Mutations in a minibinder against a helix-turn-helix protein

The target, a helix-turn-helix type 11 domain-containing protein from Pseudomonadota: MWQLEQVTKQQIAFLRKLYLAHLIDDGQHNLLSLQKHTCMPRRTVQDALAACSDIGIEISFIQDGVRNNSGYYHIQTWGPINSAWVGTHLQQIEQLLQIPTPQLTP

The starting binder, 88 residues long: YYRMSPEERAFIESLSEEQLRVALEMLAEFYIEWRRELAEEGREMSPEEVRDLEMMIKAWETQLEEAKRIYERKFGEDAEEVLRRVLQ

Modelled complex:
């Protein structure tokens, strides 16, 4: 049940992990591109990615250059998480995570 | 100069008390983290990057302050108690 009235801070933290995992599975991302895509602070993104192992998602970073984090994140395993479900519910997840975000576009 | 739109205001006005508490906590958390990012990394940023981050910080601050006003008006409770745990 994704009712906004029932969303807790812990559910937001869980959904944040699913969202970031989906993004790195759907395309090539590093920390900066994730920040730009999500409008989240660097530490928030870093902490969420590091915490993915707590729910069974294993993430690695694939180096494809020489300097400045010139690689991208890769999903080693989704563990017990149904990645198809995450994809199907992506827009709902985005709406929940963006509830407080100011609209900066004109 | 960020200003909350009528649509954003209506959306926040429609939130339940529990939803708005979550929103307040998220706004405060991000506001703190954006400010920390500027303080720790601002010297290595271009002038344009600094201006963009400062605009972001002001936008989050504006949204946070307005959400606090809406919360106190609608529910008659002190938004500062909710935020005290986050802002320290």
């Amino acid at each position: 049940m994704w009712q906004l009235e029932q969303v807790t801070k812990q559910q937001i933290a869980f959904l944040r992990k699913l969202y970031l995992a989906h993004l790195i599975d759907d395309g090539q991302h590093n920390l900066l591109s994730l920040q730009k895509h999500t409008c989240m602070p660097r530490r928030t993104v870093q902490d969420a990615l590091a915490a993915c192992s707590d729910i069974g998602i294993e993430i690695s970073f694939i180096q494809d250059g020489v300097r400045n984090n010139s690689g991208y994140y890769h999903i080693q395993t989704w563990g017990p998480i149904n990645s198809a479900w995450v994809g199907t519910h992506l827009q709902q997840i985005e709406q929940l995570l963006q509830i407080p975000t100011p609209q900066l576009t004109p | 100069y960020y200003r909350m739109s009528p649509e954003e205001r209506a959306f926040i006005e429609s939130l339940s008390e529990e939803q708005l508490r979550v929103a307040l906590e998220m706004l405060a958390e991000f506001y703190i983290e954006w400010r920390r990012e500027l303080a720790e990394e601002g010297r290595e940023m271009s002038p344009e990057e600094v201006r963009d981050l400062e605009m972001m910080i002001k936008a989050w601050e504006t949204q946070l302050e307005e959400a606090k006003r809406i919360y106190e008006r609608k529910f008659g409770e002190d938004a500062e108690e909710v935020l005290r745990r986050v802002l320290q």

The site has three parts. The target's N-terminal region, including I12 and R16, meets the first half of the binder's helix 2. A central patch from target Q35 to T44, where the C39–M40–P41 loop precedes R42 and R43, meets the second half. The target's proline-rich tail, Q98 to P106, lies against the binder's N-terminus and parts of all three helices.

Nothing here is measured in a lab: both the structures and the outcomes are computed. Each step mutates the template, meaning the best design so far, and is compared with it.

1. When E33W and E37Y are applied, binding should weaken greatly. In the template, E33 rests against target P41 and R43, while E37 hydrogen-bonds to target Q35 and the R42 backbone. Two bulky aromatics may suit this basic patch less well than two acids, but the variant cannot be placed reliably, so its contacts are unknown.

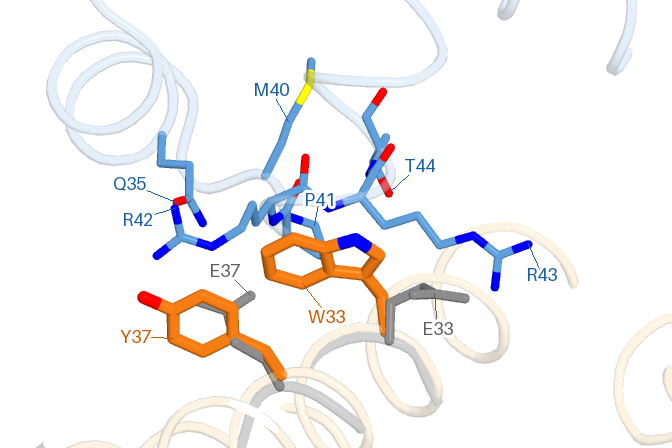
E33W and E37Y laid onto the template's pose, with old side chains in gray, new ones in orange and target Q35 and M40 to T44 in blue. Each close-up shows one of several predicted models, with close polar atoms joined by dashes; the description keeps to bonds found in a majority of the models.

2. Predicted binding for the E33N variant seems level with the template's, so the template stays. Asparagine keeps the contacts with target P41 and R43 and adds a hydrogen bond to T44, while binder E29 gains a salt bridge to target R16. Position 33 apparently does not need a negative charge.

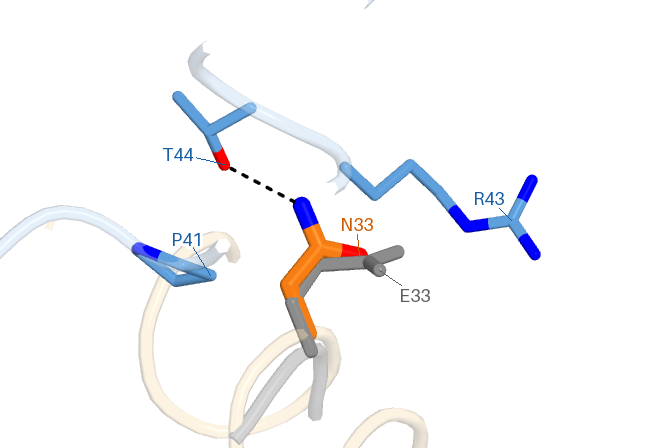
E33N beside target P41, R43 and T44.

3. Computationally, the binder carrying Q19Y and M56F binds comparably to the template, and neither mutation is kept. Q19 touches target L4 and E5 and hydrogen-bonds to the L4 backbone. Tyrosine instead reaches target V7 and I99 and bonds to the L96 backbone, perhaps an even trade. At position 56, either hydrophobic side chain meets target L104.

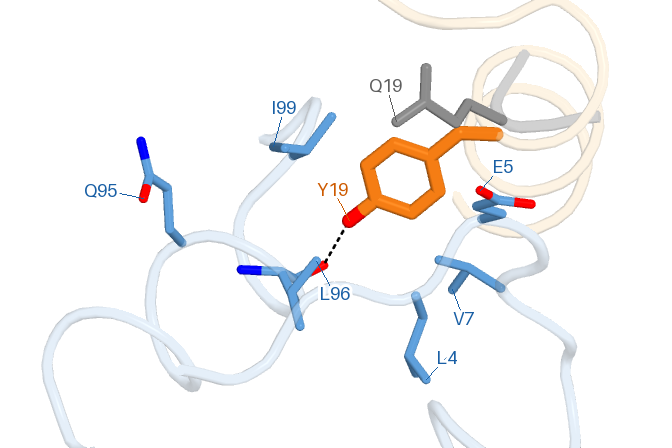
Q19Y among target L4, E5, V7, L96 and I99.

4. Against the template, E8R with F30Q is predicted to make a better binder, and this variant becomes the template. E8 bonds to the backbone of target Q103, whereas R8 bonds to the backbone of Q98 and I99 and lies against P102. Arginine's long reach and several donors suit exposed backbone carbonyls. F30 touches target R16, M40, P41 and T44, but Q30 keeps only P41. Since the mutations arrive together, neither can take the credit alone.

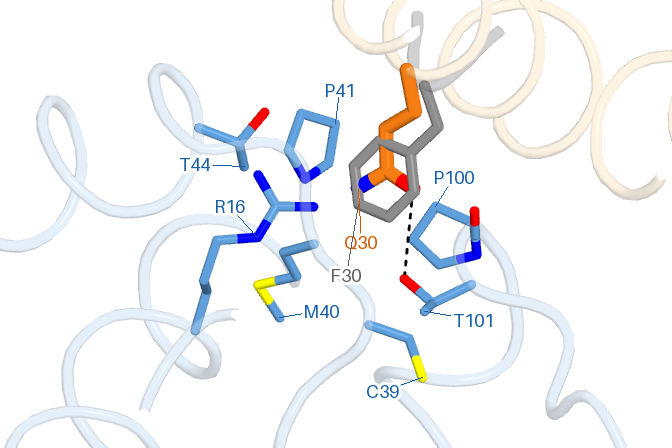
F30Q with target R16, M40, P41 and T44.

5. With R8K and L27P, the hold on the target should loosen. Lysine keeps the backbone bond to target Q98 but exchanges the one to I99 for T101. L27 touches target P100 and P102, and proline retains only P100. Proline also lacks the amide hydrogen a helix needs, so it may strain helix 2, although either mutation could be responsible.

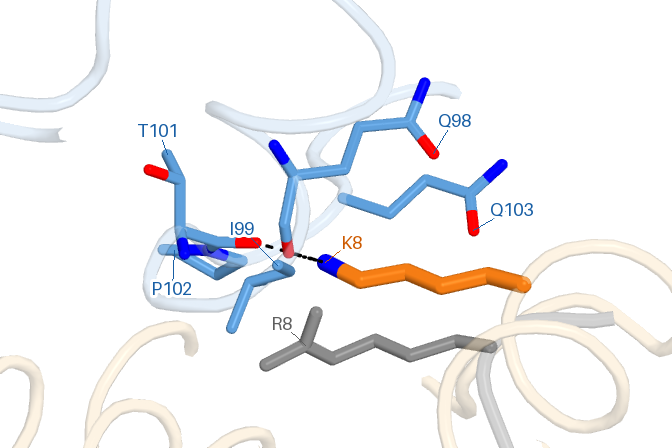
R8K along target Q98, I99, T101 and P102.

6. Modelled binding for M26I looks about the same as the template's, and methionine stays. Both side chains sit against target K9, I12 and P100, suggesting that this spot accepts either a flexible or a branched hydrophobic residue.

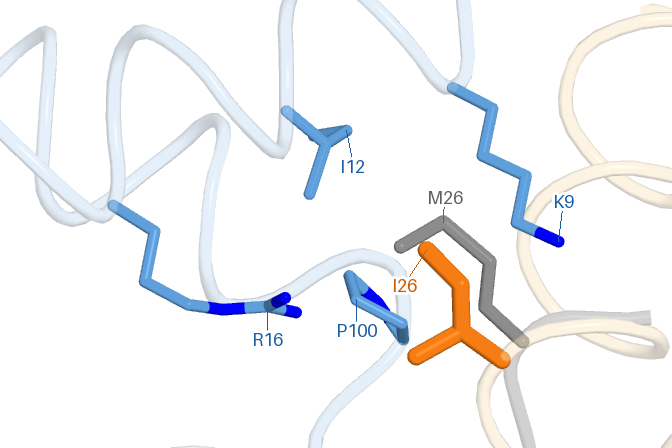
M26I near target K9, I12, R16 and P100.

7. The binder carrying R8M and W60R is computed to bind far less favorably than the template. M8 touches target Q95 and Q98 but cannot supply arginine's hydrogen bonds. W60 spreads across target C39, T101 and P102, whereas R60 meets P100 and bonds to the Q98 backbone. The binder shifts, plausibly because two of its holds on the tail change at once.

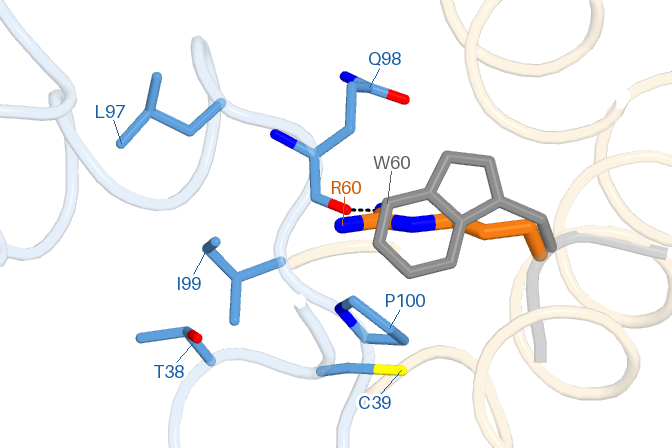
W60R with target C39, Q98 and P100, the old binder laid onto the new pose.

8. V22Y with E25V is predicted to leave a poorer binder than the template. Both original residues engage target K9, V22 by packing and E25 through a salt bridge. Tyrosine contacts target V7 instead, V25 only grazes K9, and the pose moves. Releasing that lysine is a likely cost.

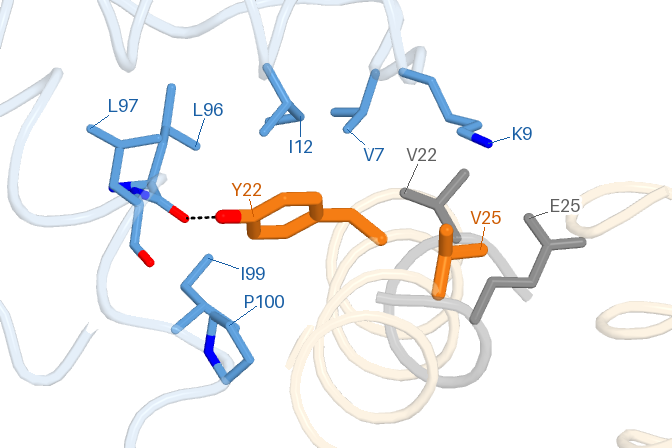
V22Y and E25V near target V7, K9 and I12.

9. When Q30E and E37R are applied, binding should weaken. E30 swaps contact with target P41 for a salt bridge to R16. R37 gives up the bonds to target Q35 and R42 and pairs with D47, but sits close to the positive R43. The binder shifts, and the new salt bridges apparently fail to repay what is lost.

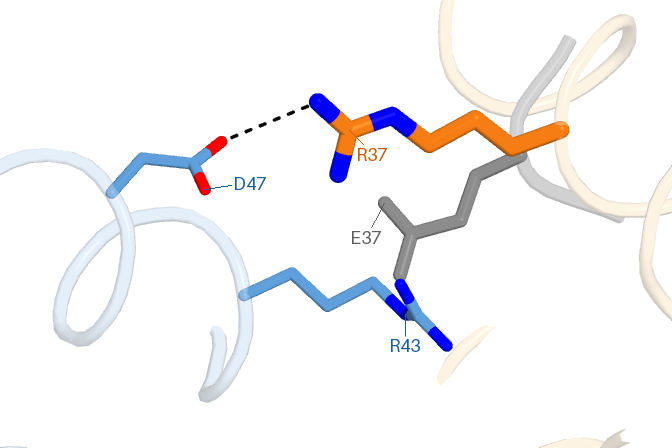
E37R with target R43 and D47, the old binder laid onto the new pose.

10. Predicted binding for the variant with L27M and E29H falls far below the template's. M27 keeps target P100 but loses P102. E29 forms a salt bridge with target K9, while histidine finds no lasting partner. Binder R8 and W60 also lose contact with target P102 and C39, respectively, so several small losses may add up.

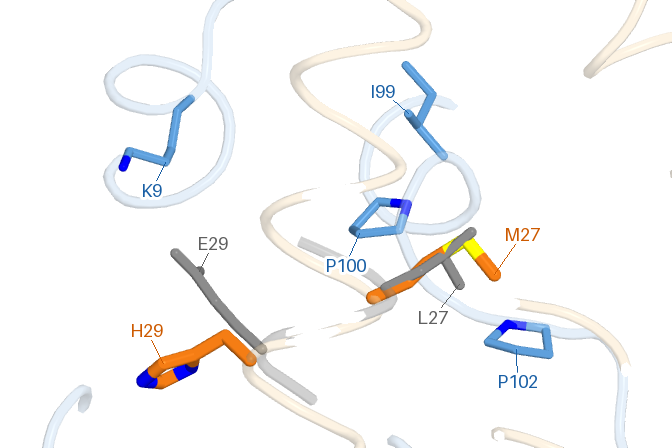
L27M and E29H with target K9, I99, P100 and P102.

11. Computationally, the binder carrying R8M and E33F compares very unfavorably with the template. M8 loses the backbone bonds to target Q98 and I99 and lies on L104. F33 covers target C39, M40 and P41, where E33 meets P41 and R43. These contacts belong to a different pose, which suggests that the pair no longer supports the template's fit.

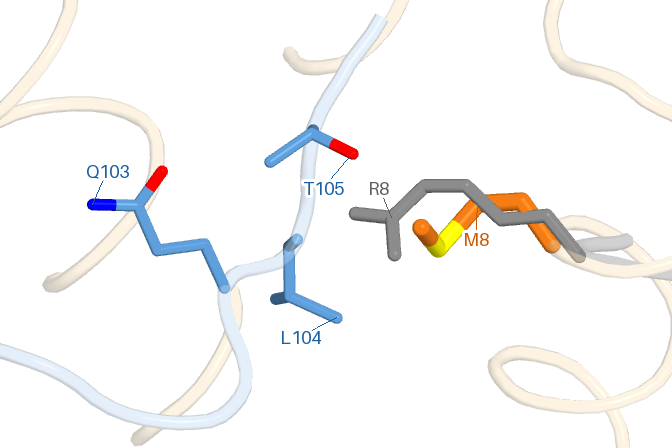
R8M with target Q103, L104 and T105, the old binder laid onto the new pose.

12. Against the template, W34L is predicted to improve the binder, and it is carried forward. Tryptophan spans target C39, M40 and P41, while leucine touches only P41. The pose shifts, bringing binder Y2 onto target P100, T101 and P102 as some other contacts lapse. The smaller side chain may let the whole binder settle more favorably, even though it touches less itself.

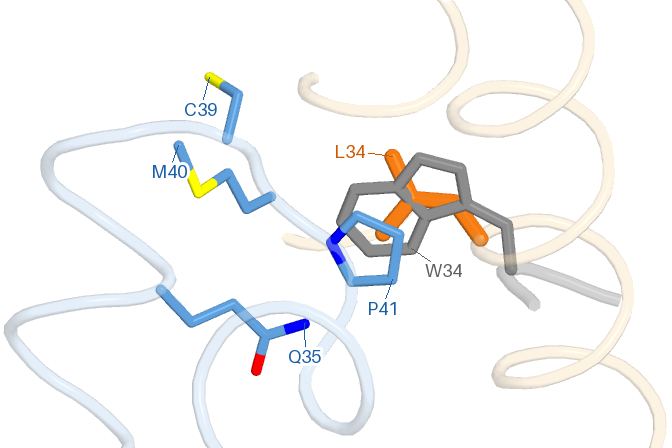
W34L beside target Q35, C39, M40 and P41.

13. With Y1S, binding should strengthen, and serine joins the template. Either residue makes the same backbone-to-backbone hydrogen bond with target Q103, which needs no particular side chain. The contacts do not explain the gain.

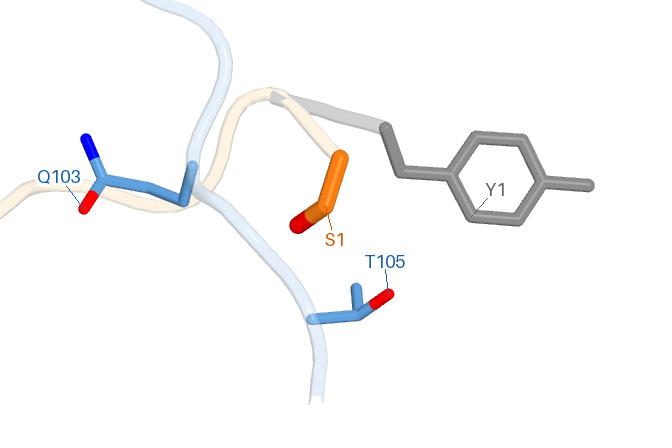
Y1S near target Q103 and T105.

14. Computed binding for L15E appears level with the template's, so leucine remains. L15, in a binder loop, touches target V7, whereas glutamate has no stable contact. Binder Q19 gains a bond to the backbone of that valine, which may help offset the loss.

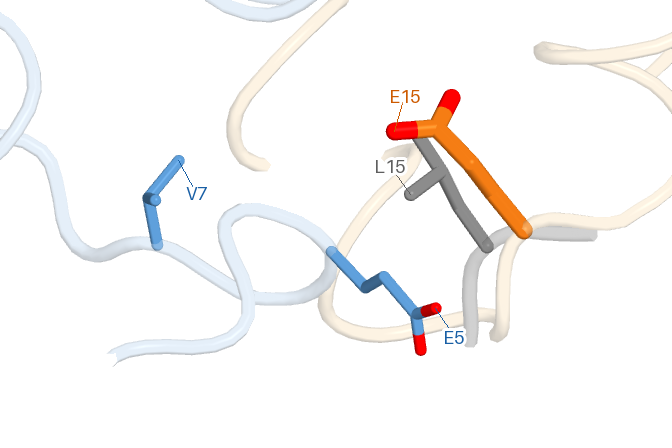
L15E near target E5 and V7.

15. The binder carrying E37A is computed to bind less favorably than the template. E37 hydrogen-bonds to target Q35 and holds R42 through packing, a backbone hydrogen bond and a salt bridge. Alanine makes none of these. The pose shifts, and binder S1 and Y2 lose contacts with the tail. This single mutation gives the clearest evidence that the glutamate helps anchor helix 2.

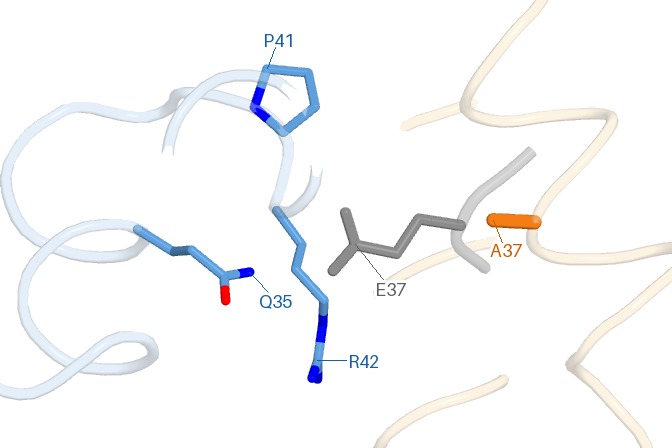
E37A with target Q35, P41 and R42.

16. A23V is predicted to give a better binder than the template, and it is kept. A23 makes a backbone hydrogen bond with target Q98, while valine only brushes V7 and Q98. The benefit may be indirect: binder M26 gains target Q98, binder Q30 bonds to target T44, and binder E48 reaches target T105. Some polar contacts disappear, including the salt bridge from binder E29 to target K9.

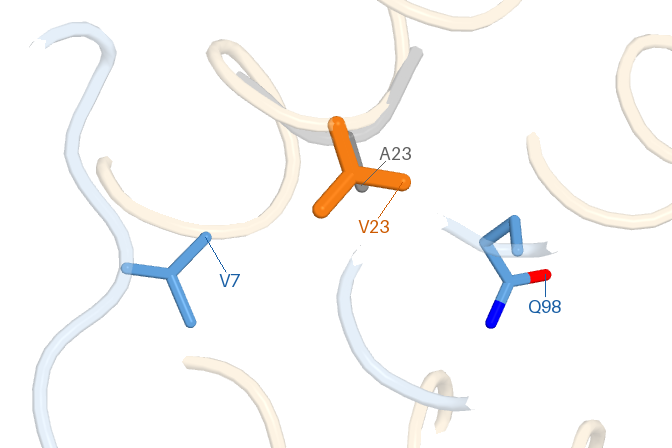
A23V with target V7 and Q98.

17. When E48L is applied, binding should stay much the same, and the template stands. E48, on helix 3, rests against target T105, which leucine hardly reaches. That contact probably contributes little by itself.

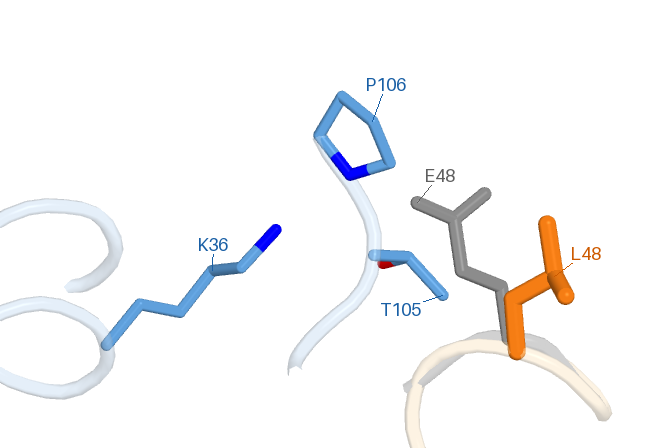
E48L near target K36, T105 and P106.

18. Predicted binding for V22T seems on a par with the template's, and valine is retained. Threonine has nearly the same shape and touches the same target residues, V7, T8 and K9. Shape may matter more than polarity here, consistent with the altered contacts of the larger tyrosine in step 8.

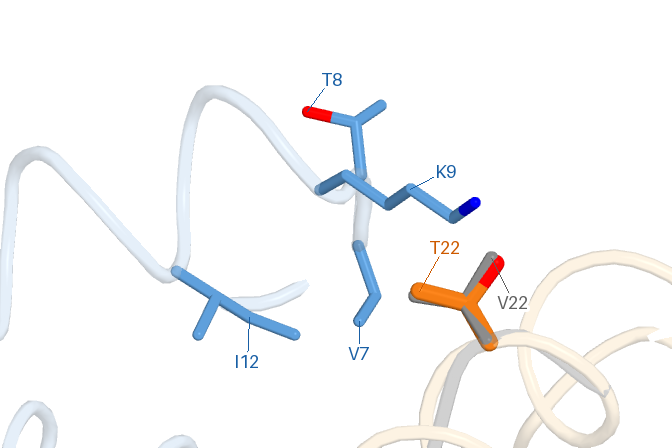
V22T beside target V7, T8, K9 and I12.

The best design is the template from step 16, carrying Y1S, E8R, A23V, F30Q and W34L. It is predicted to bind far better than the start, and its interface is modelled with confidence.

Its sequence: SYRMSPERRAFIESLSEEQLRVVLEMLAEQYIELRRELAEEGREMSPEEVRDLEMMIKAWETQLEEAKRIYERKFGEDAEEVLRRVLQ

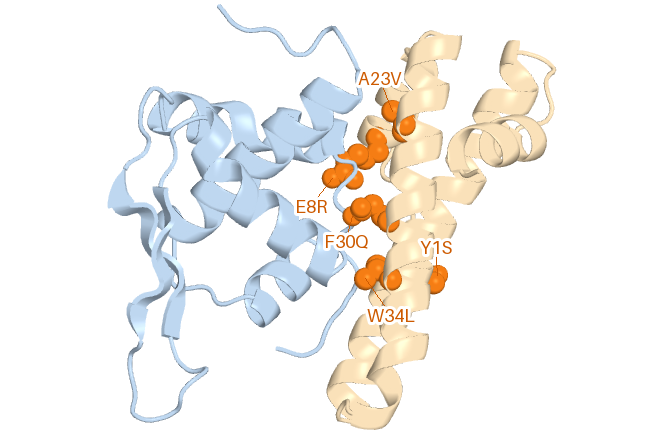
The whole final complex, with the target pale blue, the binder pale orange and side chains that differ from the start as orange spheres.

At the target's central patch, the predictions favor glutamate at binder position 37, facing target Q35 and R42, with binder E41 also pairing with that arginine. Against target P41, they prefer leucine to tryptophan at 34 and accept glutamate or asparagine at 33. Glutamine at 30 is favored in combination with arginine at 8.

Along the tail, the favored design offers hydrogen bonds to the target backbone from R8 and Q63, and packing from Y2, M26, L27, M56 and W60. Near target V7 and K9, it has a compact branched residue at 22 and an acid at 25. Valine at 23 and serine at 1 are also preferred, though their own contacts do not show why.

The predictions argue directly against trimming position 37 to alanine. With less certainty, because these mutations come in pairs, they discourage aromatics at 22, 33 or 37, arginine at 37 or 60, replacing R8 or L27, and removing the acids that face target K9.